User: The target is a DUF2147 domain-containing protein from Hyphomicrobiales.

Target sequence: MKKIASTMIAIGLLLPGTALSQSTSSILPVLNGAYAPAEGGCEAAAAAFIYVEDKGIGANKTAGKVLSVKRDGGSFILDVLWIEAGSDEADGDRDTVRIDVKDDRSFFFSNTASKKTLMRWCS

Starting nanobody, numbered sequentially along the chain: QLQLVESGGGLVQAGGSLRLSCTASGSTVAMGWFRQGPGKEREFVAYIILYYGDIYYADSVKGRFTISRDNAKNTLYLQMNSLKSEDTAVYYCAANTLKVSPEYVWGKGTRVTVSS

Folding the sequences together gives this model.
């Protein structure tokens, strides 16, 4: 059993390899993580979060399976299947999501339900 | 277009109570309250996800504020107790109309002034 010698815990040497959740998505040129509308800040209610994952997106209690990605100039057009937690993929809702990247921590989000909304990385 | 109409704001002394109301003109999937104090950015206060019943509060109001809803009246309430001067703000009702819709629909706001 390995000792937590990797810790040299309190010895004050900062060990490299601290895992951070600041990886970039493979689909979009933005950080993975939770994004909230800029208006309202990062304490926004969970209902307003959009999550960016390596190969997908998400919303509150809803996974977004990305079926395809097309680049349209500076924009990314995603065919998304929204699957609520506890539901089968067959019950998912198709959607078209537009992401206009502003920088690696912000983008404009729109779909048929939302007007273009500035989103900022929160965590 | 969904409309949100707030009411119940006013002047109240510190330690007092006030109840805000917000009536929605149509269907919503989540509703809540934000506030904007003088010279400050709009900040989250409380929110309810109607479909799941989940309720969220900002740390600064936990234990003092209570969010609730009357489904028959399509009306959201914010009961504010033990009010402090730092609660002085314009309180805005906010709503989301579809499950994947990060856009907030905003009311016009109702002013709450807490005097010491």
């Amino acid at each position: 059993m390995k000792k937590i010698a990797s810790t040299m815990i309190a010895i004050g040497l900062l060990l490299p390899g601290t895992a951070l959740s600041q990886s970039t998505s493979s689909i979009l040129p933005v950080l993975n993580g939770a994004y909230a509308p800029a208006e309202g800040g990062c304490e926004a209610a969970a209902a307003a979060f959009i999550y960016v994952e390596d190969k997908g997106i998400g919303a509150n209690k809803t996974a977004g399976k990305v079926l395809s990605v097309k680049r349209d100039g500076g924009s990314f057009i995603l065919d998304v299947l929204w699957i609520e937690a506890g539901s089968d993929e067959a019950d998912g809702d198709r959607d078209t999501v537009r992401i206009d990247v502003k920088d690696d921590r912000s983008f404009f989000f729109s779909n048929t339900a939302s007007k273009k909304t500035l989103m900022r990385w929160c965590s | 277009q969904l409309q949100l109409v707030e009411s119940g704001g006013g002047l109240v002394q510190a330690g007092g109570s006030l109840r805000l109301s917000c009536t929605a003109s149509g269907s919503t999937v989540a509703m809540g309250w934000f506030r904007q104090g003088p010279g400050k950015e709009r900040e989250f206060v409380a929110y309810i996800i109607l479909y799941y019943g989940d309720i969220y509060y900002a740390d600064s109001v936990k234990g003092r504020f209570t969010i609730s809803r009357d489904n028959a009246k399509n009306t959201l309430y914010l009961q504010m107790n033990s009010l402090k001067s730092e609660d002085t703000a314009v309180y805005y009702c906010a709503a989301n109309t579809l499950k994947v819709s990060p856009e907030y629909v905003w009311g016009k706001g109702t002013r709450v002034t807490v005097s010491s």

Reply: All structures and binding outcomes here are computed predictions, not measurements.

User: The nanobody's Pro102 rests against target Ala48, Ile50, Phe109 and Met119. True or false: p.Pro102Ala would favor binding relative to the starting parent.

Reply: False; it is predicted to disfavor binding. Ala102 keeps target Phe109 and Met119 and adds Thr117 and a backbone hydrogen bond to Ser114, but loses Ala48 and Ile50. Proline's ring probably fills this hydrophobic pocket better.

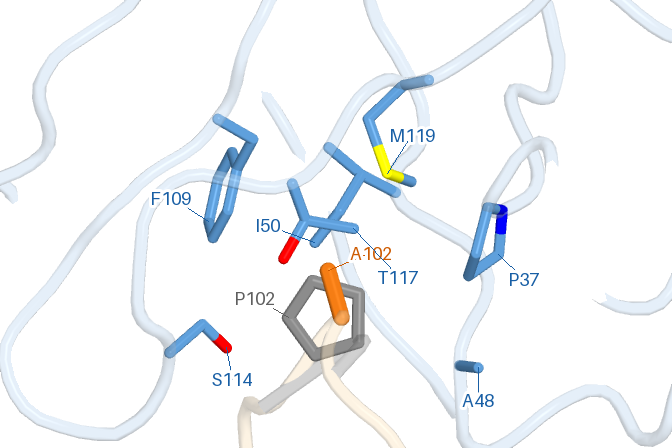
Close-up of p.Pro102Ala, old side chain gray and new orange, with target residues including Ala48, Ile50 and Phe109 in blue. The close-ups each come from a single predicted structure, whose polar contacts are dashed; the description keeps to bonds found in a majority of the models.

User: p.Lys99Pro + p.Pro102Leu changes that proline and a lysine salt-bridged to target Glu84. Variant and parent bind about equally: true or false?

Reply: False; predicted binding is far worse. No reliable pose emerges, so contacts cannot explain it, though lost charge pairing and a crowded pocket are plausible.

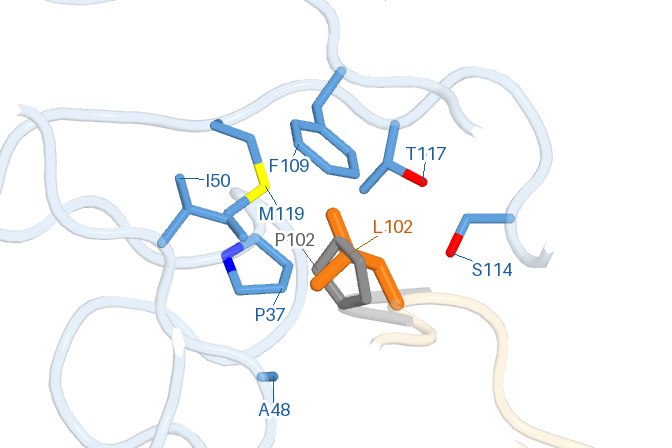
The p.Pro102Leu site with target Ile50, Phe109 and Met119.

User: Binder Glu103 touches target Lys115 and hydrogen-bonds to its backbone. How should p.Glu103His rank against the parent?

Reply: Level in predicted binding, so the parent stays. His103 lies against target Ser114 and Lys115 and hydrogen-bonds to Thr117, which may offset the lost bond.

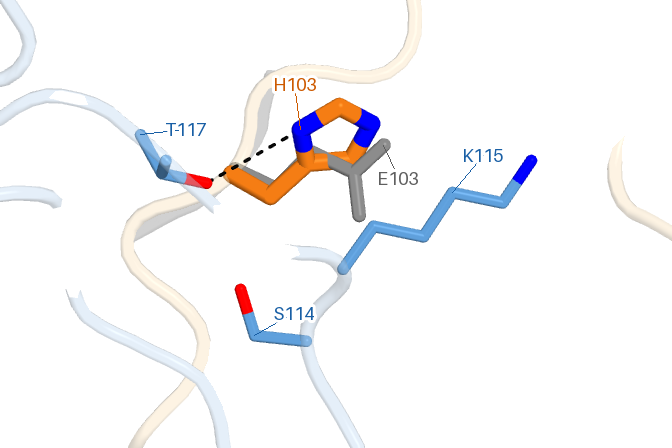
The p.Glu103His site with target Ser114, Lys115 and Thr117.

User: Binder Tyr104 contacts target Pro37 and Ala48. Is it true that p.Tyr104Phe would impair recognition?

Reply: True, recognition is predicted to suffer. Phe104 keeps both contacts, so the missing hydroxyl seems to matter in a way they do not reveal.

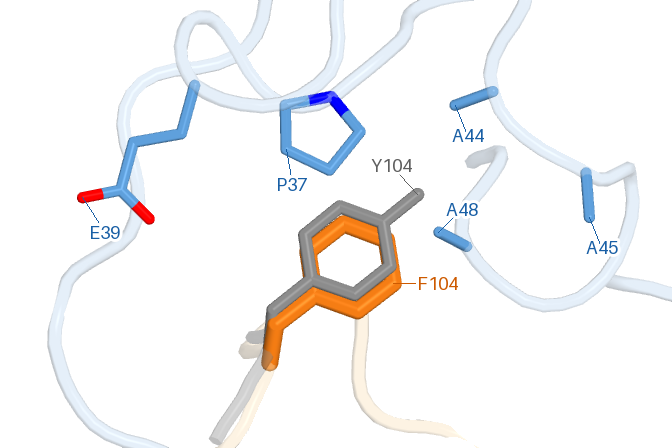
The p.Tyr104Phe site with target Pro37, Glu39 and Ala48.

User: Binder Tyr51 grazes target Glu84, and binder Tyr52 leans on target Lys61. True or false: p.Tyr51Arg + p.Tyr52Gln would favor binding.

Reply: False; predicted binding is essentially unaffected, and the parent stays. Each new residue keeps its predecessor's contact. Binder Lys99 loses its salt bridge to target Glu84, while binder Lys99 and Ser101 replace Leu98 against target Ala113. These shifts may balance out.

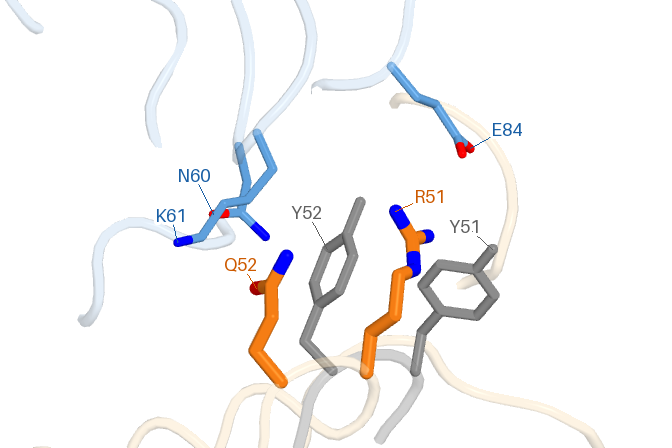
The p.Tyr51Arg + p.Tyr52Gln sites with target Asn60, Lys61 and Glu84.

User: Binder Leu98 touches target Ala113. Claim: p.Leu98Lys binds about as well as the parent. True or false?

Reply: False; the variant is predicted to bind better and becomes the parent. Lys98 touches the same alanine, so contacts leave the gain unexplained. A flexible, unbranched chain may fit more comfortably.

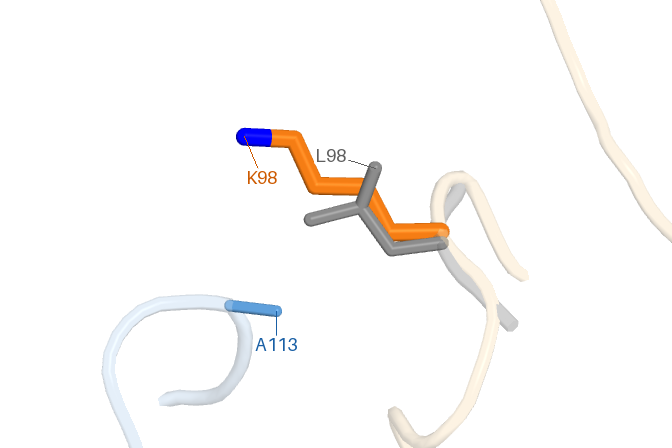
The p.Leu98Lys site with target Ala113.

User: Binder Ile49 contacts target Ala47, which binder Asn96 only brushes, and binder Glu103 holds target Lys115. Where does p.Ile49Asp + p.Asn96Leu + p.Glu103Asp rank?

Reply: Above the parent in predicted binding, and all three carry forward. Asp49 hydrogen-bonds to target Asn60, Leu96 covers target Ala47 and Ala48, and Asp103 keeps the backbone bond while touching target Ser114. Binder Tyr51 also gains a hydrogen bond to target Glu84. Better matching of polar and nonpolar surfaces may help, but no substitution is isolated.

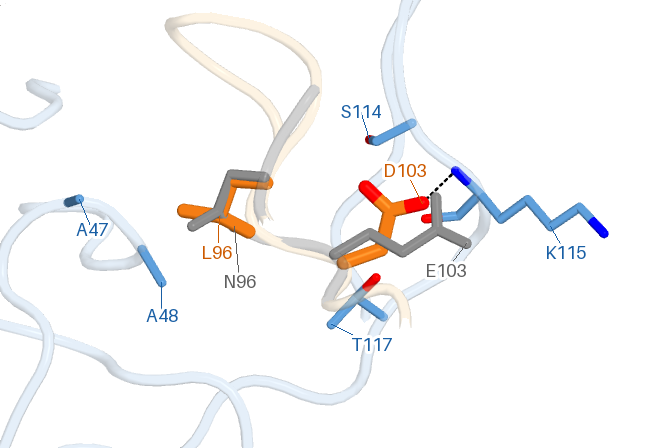
The p.Asn96Leu + p.Glu103Asp sites with target Ala47, Ala48, Ser114 and Lys115.

User: Binder Lys99 pairs with target Glu84, and binder Asp103 meets target Ser114 and Lys115. Would p.Lys99Arg + p.Asp103Glu impair recognition?

Reply: No; predicted recognition improves, making this the parent. Arg99 keeps the salt bridge, lies against target Glu84 and hydrogen-bonds to target Thr62, while Glu103 resumes its earlier contacts. Arginine's broad charged tip may help by reaching both partners, though the substitutions share the credit.

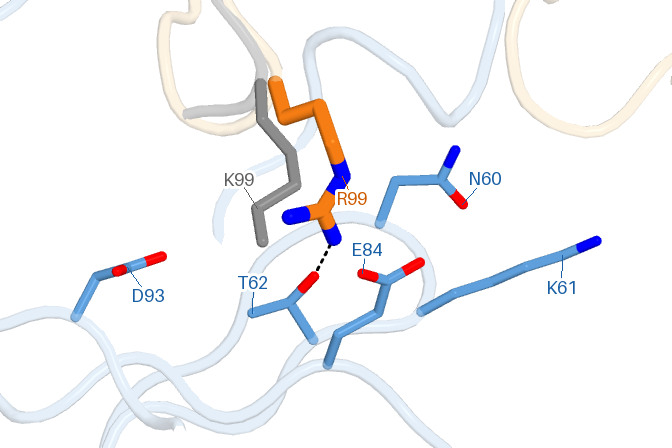
The p.Lys99Arg site with target Thr62 and Glu84.

User: Binder Tyr52 contacts target Lys61 and Glu84, while binder Lys98 and Glu103 meet target Ala113 and Lys115, respectively. True or false: p.Tyr52Glu + p.Lys98Leu + p.Glu103Trp would favor binding.

Reply: False; it is predicted to disfavor binding greatly, and the complex cannot be placed reliably. Leucine reverses an earlier gain, Glu52 might repel target Glu84, and tryptophan may be too bulky, but no contacts confirm a cause.

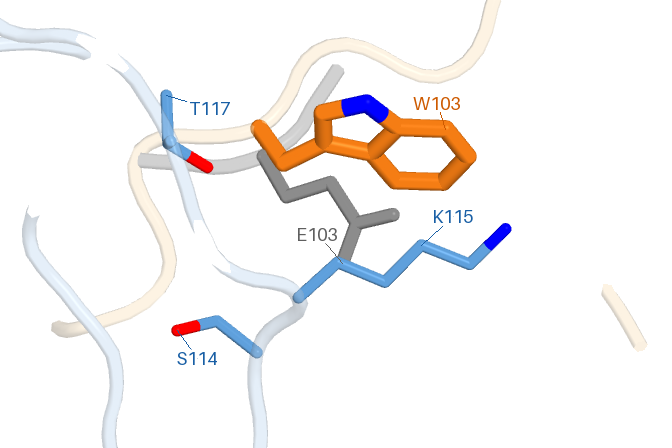
The p.Glu103Trp site with target Ser114, Lys115 and Thr117.

User: Binder Arg99 engages target Thr62 and Glu84, and binder Pro102 sits among target Ile50, Phe109, Thr117 and Met119. Does p.Arg99His + p.Pro102Leu bind about as well as the parent?

Reply: No; predicted binding is much worse, with no trustworthy pose to interpret. Both variants carrying Leu102 fare badly, suggesting a poor fit, but both also alter position 99.

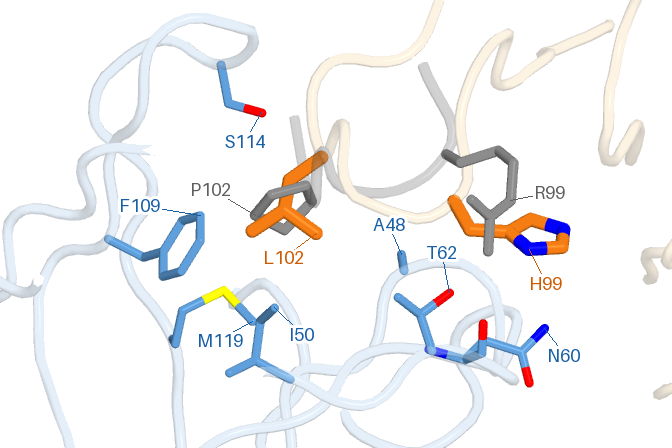
The p.Arg99His + p.Pro102Leu sites with target Ile50, Thr62 and Phe109.

User: Binder Tyr51 hydrogen-bonds to target Glu84. Binder Val100 touches target Ala59 and Trp82, with a backbone bond to Asn111. How should p.Tyr51Lys + p.Val100His rank?

Reply: Level with the parent in the predictions, and it is not kept. Lys51 forms a salt bridge with target Glu84. His100 loses target Ala59, keeps Trp82 and Asn111, and hydrogen-bonds to Asp93. Binder Asp49 and Arg99 lose their bonds to target Asn60 and Thr62, perhaps cancelling the gains.

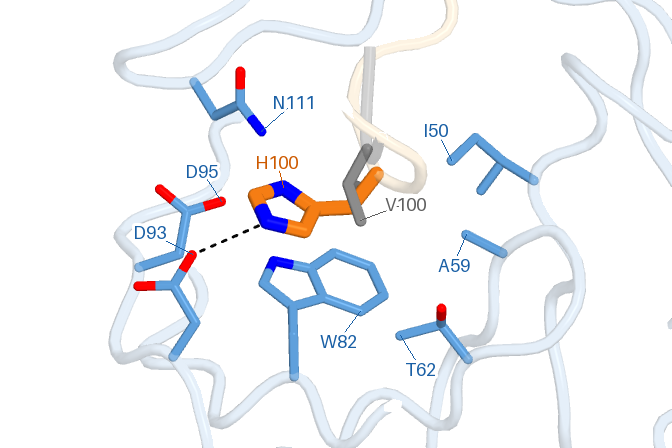
The p.Val100His site with target Ala59, Trp82, Asp93 and Asn111.

User: Binder Glu103 holds target Lys115, and binder Tyr104 meets target Pro37 and Ala48. Statement: p.Glu103Gly + p.Tyr104Phe would impair recognition. True?

Reply: True, according to the predictions. Phe104 keeps its contacts, but Gly103 loses the hydrogen bond and only skims target Ser114 and Thr117. Both may contribute, although Phe104 is already unfavorable alone.

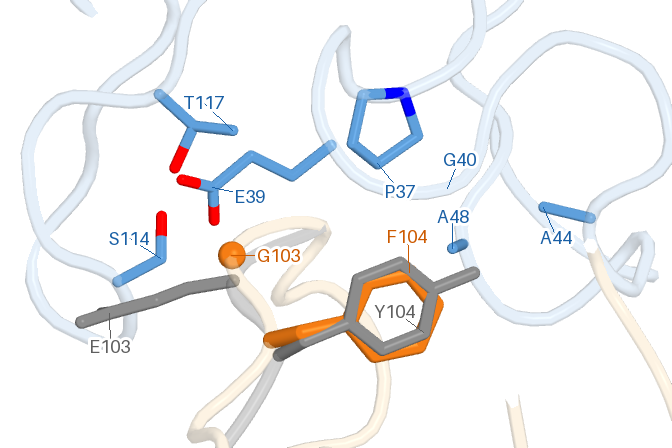
The p.Glu103Gly + p.Tyr104Phe sites with target Pro37, Ala48 and Ser114.

User: Binder Tyr47 covers target Ala45 and Ala47, and binder Glu103 still holds target Lys115. True or false: p.Tyr47Trp + p.Glu103Met would favor binding.

Reply: False; computed binding is about the same, so the parent stays. Trp47 covers the same alanines. Met103 lies along target Ser114 and Lys115 without the hydrogen bond, suggesting that side-chain packing can suffice there.

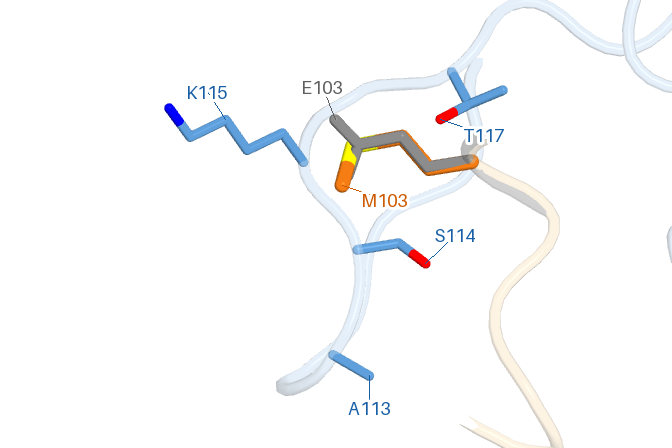
The p.Glu103Met site with target Ser114 and Lys115.

User: p.Tyr47Leu + p.Lys98Met replaces that alanine-covering tyrosine and the lysine beside target Ala113. Variant and parent bind about equally: true or false?

Reply: False; the variant is expected to bind better and becomes the parent. Leu47 keeps only target Ala45, and Met98 keeps target Ala113. Binder Arg42 gains a salt bridge to target Glu39 and a backbone bond to target Gly40, while binder Phe34, Tyr104 and Trp106 give up some contact. The smaller leucine may let this edge resettle, but its effect cannot be separated from methionine's.

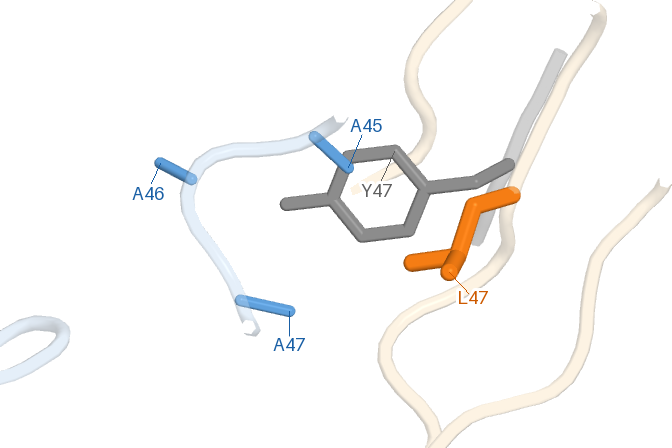
The p.Tyr47Leu site with target Ala45, Ala46 and Ala47.

User: How should p.Glu103Gly rank alone, removing the side chain that holds target Lys115?

Reply: Below the parent in predicted binding. Gly103 scarcely reaches target Thr117, and binder Arg42 loses its new bonds. Since histidine and methionine appear tolerated, lost packing or added flexibility is a likelier cause than lost charge.

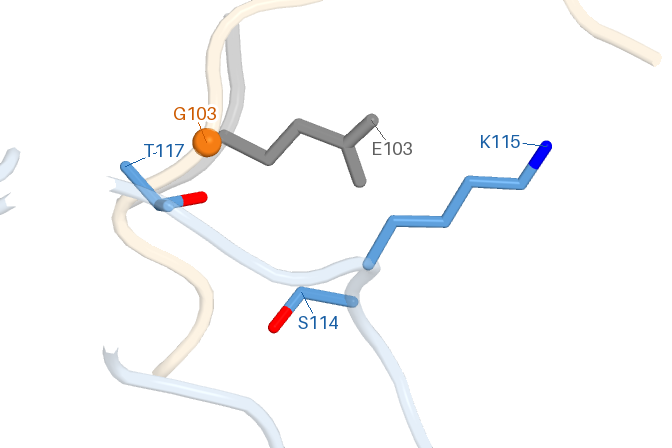
The p.Glu103Gly site with target Ser114, Lys115 and Thr117.

User: Binder Asp49 and Glu103 hydrogen-bond to target Asn60 and Lys115, respectively. Would p.Asp49Asn + p.Glu103His impair recognition?

Reply: Yes, modelled recognition is impaired. Asn49 keeps its bond, His103 touches target Lys115 and bonds to Thr117, and binder Arg42 loses its bond to target Gly40. His103 is neutral in the starting design, which casts suspicion on losing Asp49's charge, though the parent differs.

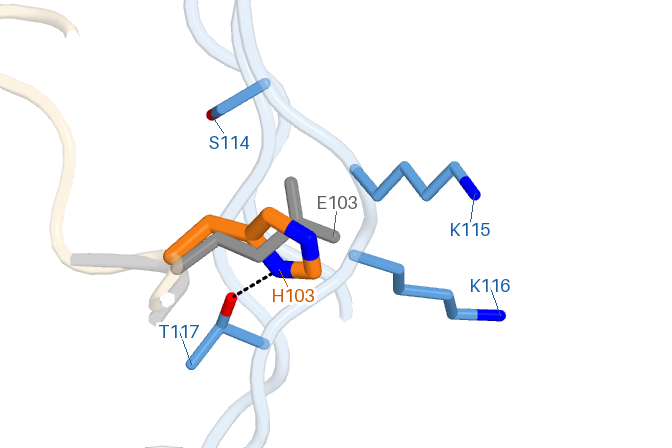
The p.Glu103His site with target Lys115 and Thr117.

User: Binder Leu47 touches target Ala45, and binder Arg99 engages target Thr62 and Glu84. True or false: p.Leu47Tyr + p.Arg99Pro would favor binding.

Reply: False; it is predicted to disfavor binding. Tyr47 regains target Ala47, but Pro99 makes no lasting contact, and binder Arg42 releases target Glu39 and Gly40. Losing polar anchors in both regions may be responsible.

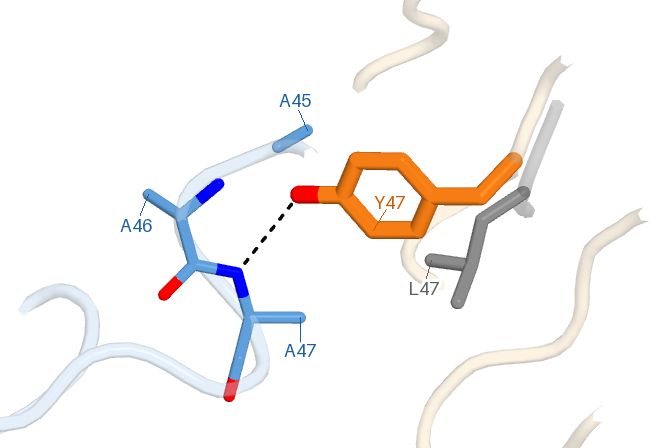
The p.Leu47Tyr site with target Ala45, Ala46 and Ala47.

User: Binder Val100 meets target Ala59, Trp82 and Asn111, and binder Pro102 fills the pocket at target Phe109. Does p.Val100Asn + p.Pro102Trp bind about as well as the parent?

Reply: No; predicted binding is far worse, and the pose moves. Asn100 bonds to target Asn111 but loses valine's packing. Trp102 keeps target Ile50 and Phe109, trading Thr117 and Met119 for Ala59 and Trp82. Its bulk probably displaces the nanobody, though the polar asparagine may also hurt.

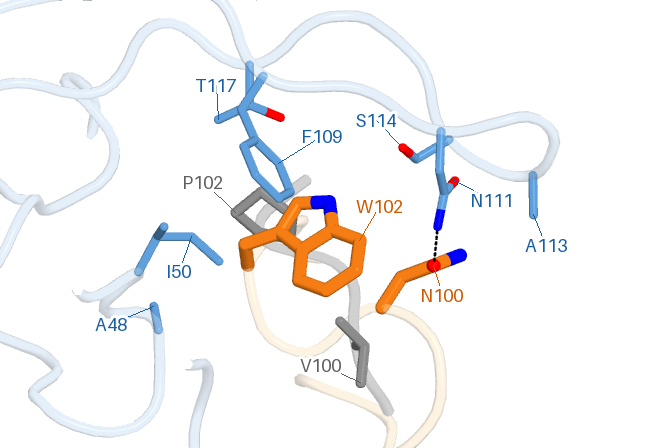
The p.Val100Asn + p.Pro102Trp sites with target Ile50, Phe109 and Asn111.

User: Binder Leu47 rests on target Ala45, and binder Tyr51 bonds to target Glu84. Where does p.Leu47Tyr + p.Tyr51Arg rank?

Reply: Below the parent in computed binding. Arg51 forms a salt bridge with target Glu84 and Tyr47 regains target Ala47, but binder Arg42 again loses its bonds. That loss accompanies both returns to Tyr47, suggesting leucine suits this edge better, without isolating it.

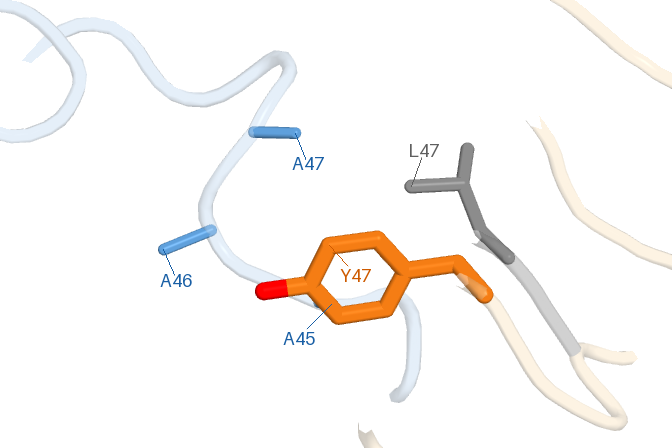
The p.Leu47Tyr site beside target Ala45 through Ala47.

User: Which design ranks best overall?

Reply: The one carrying p.Tyr47Leu + p.Ile49Asp + p.Asn96Leu + p.Leu98Met + p.Lys99Arg. It is predicted to bind far better than the start, with a confidently modelled interface.

Its sequence: QLQLVESGGGLVQAGGSLRLSCTASGSTVAMGWFRQGPGKEREFVALIDLYYGDIYYADSVKGRFTISRDNAKNTLYLQMNSLKSEDTAVYYCAALTMRVSPEYVWGKGTRVTVSS

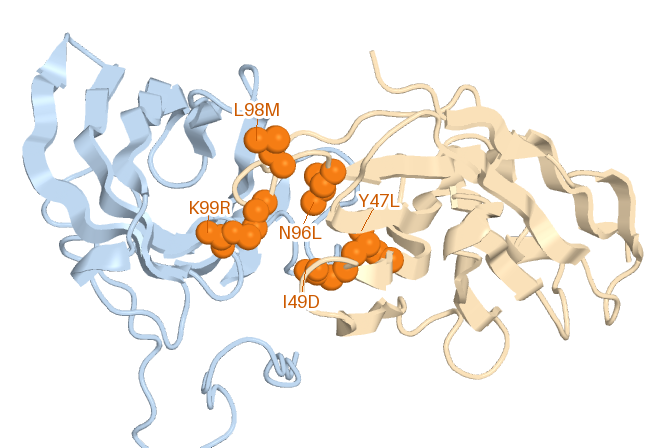
The final complex, target pale blue and binder pale orange, with side chains that differ from the start as orange spheres.

User: What does this target want from a binder?

Reply: The predictions favor compact nonpolar residues on its hydrophobic surfaces: Pro102 among target Ile50, Phe109 and Met119, Val100 against target Ala59 and Trp82, and Leu47 and Leu96 on the target's alanine-rich loop.

Around these, they favor polar partners: Arg99 for target Thr62 and Glu84, Asp49 for target Asn60, and room for Arg42 to reach target Glu39 and Gly40. Binder position 98 seems to prefer a long, unbranched chain, 103 a medium-sized one that reaches target Lys115, and 104 a tyrosine. Many of these preferences rest on combined substitutions.

Single substitutions argue against Ala102, Gly103 and Phe104 in the binder. Combined ones also warn against proline at 99 and, above all, bulky residues at 102.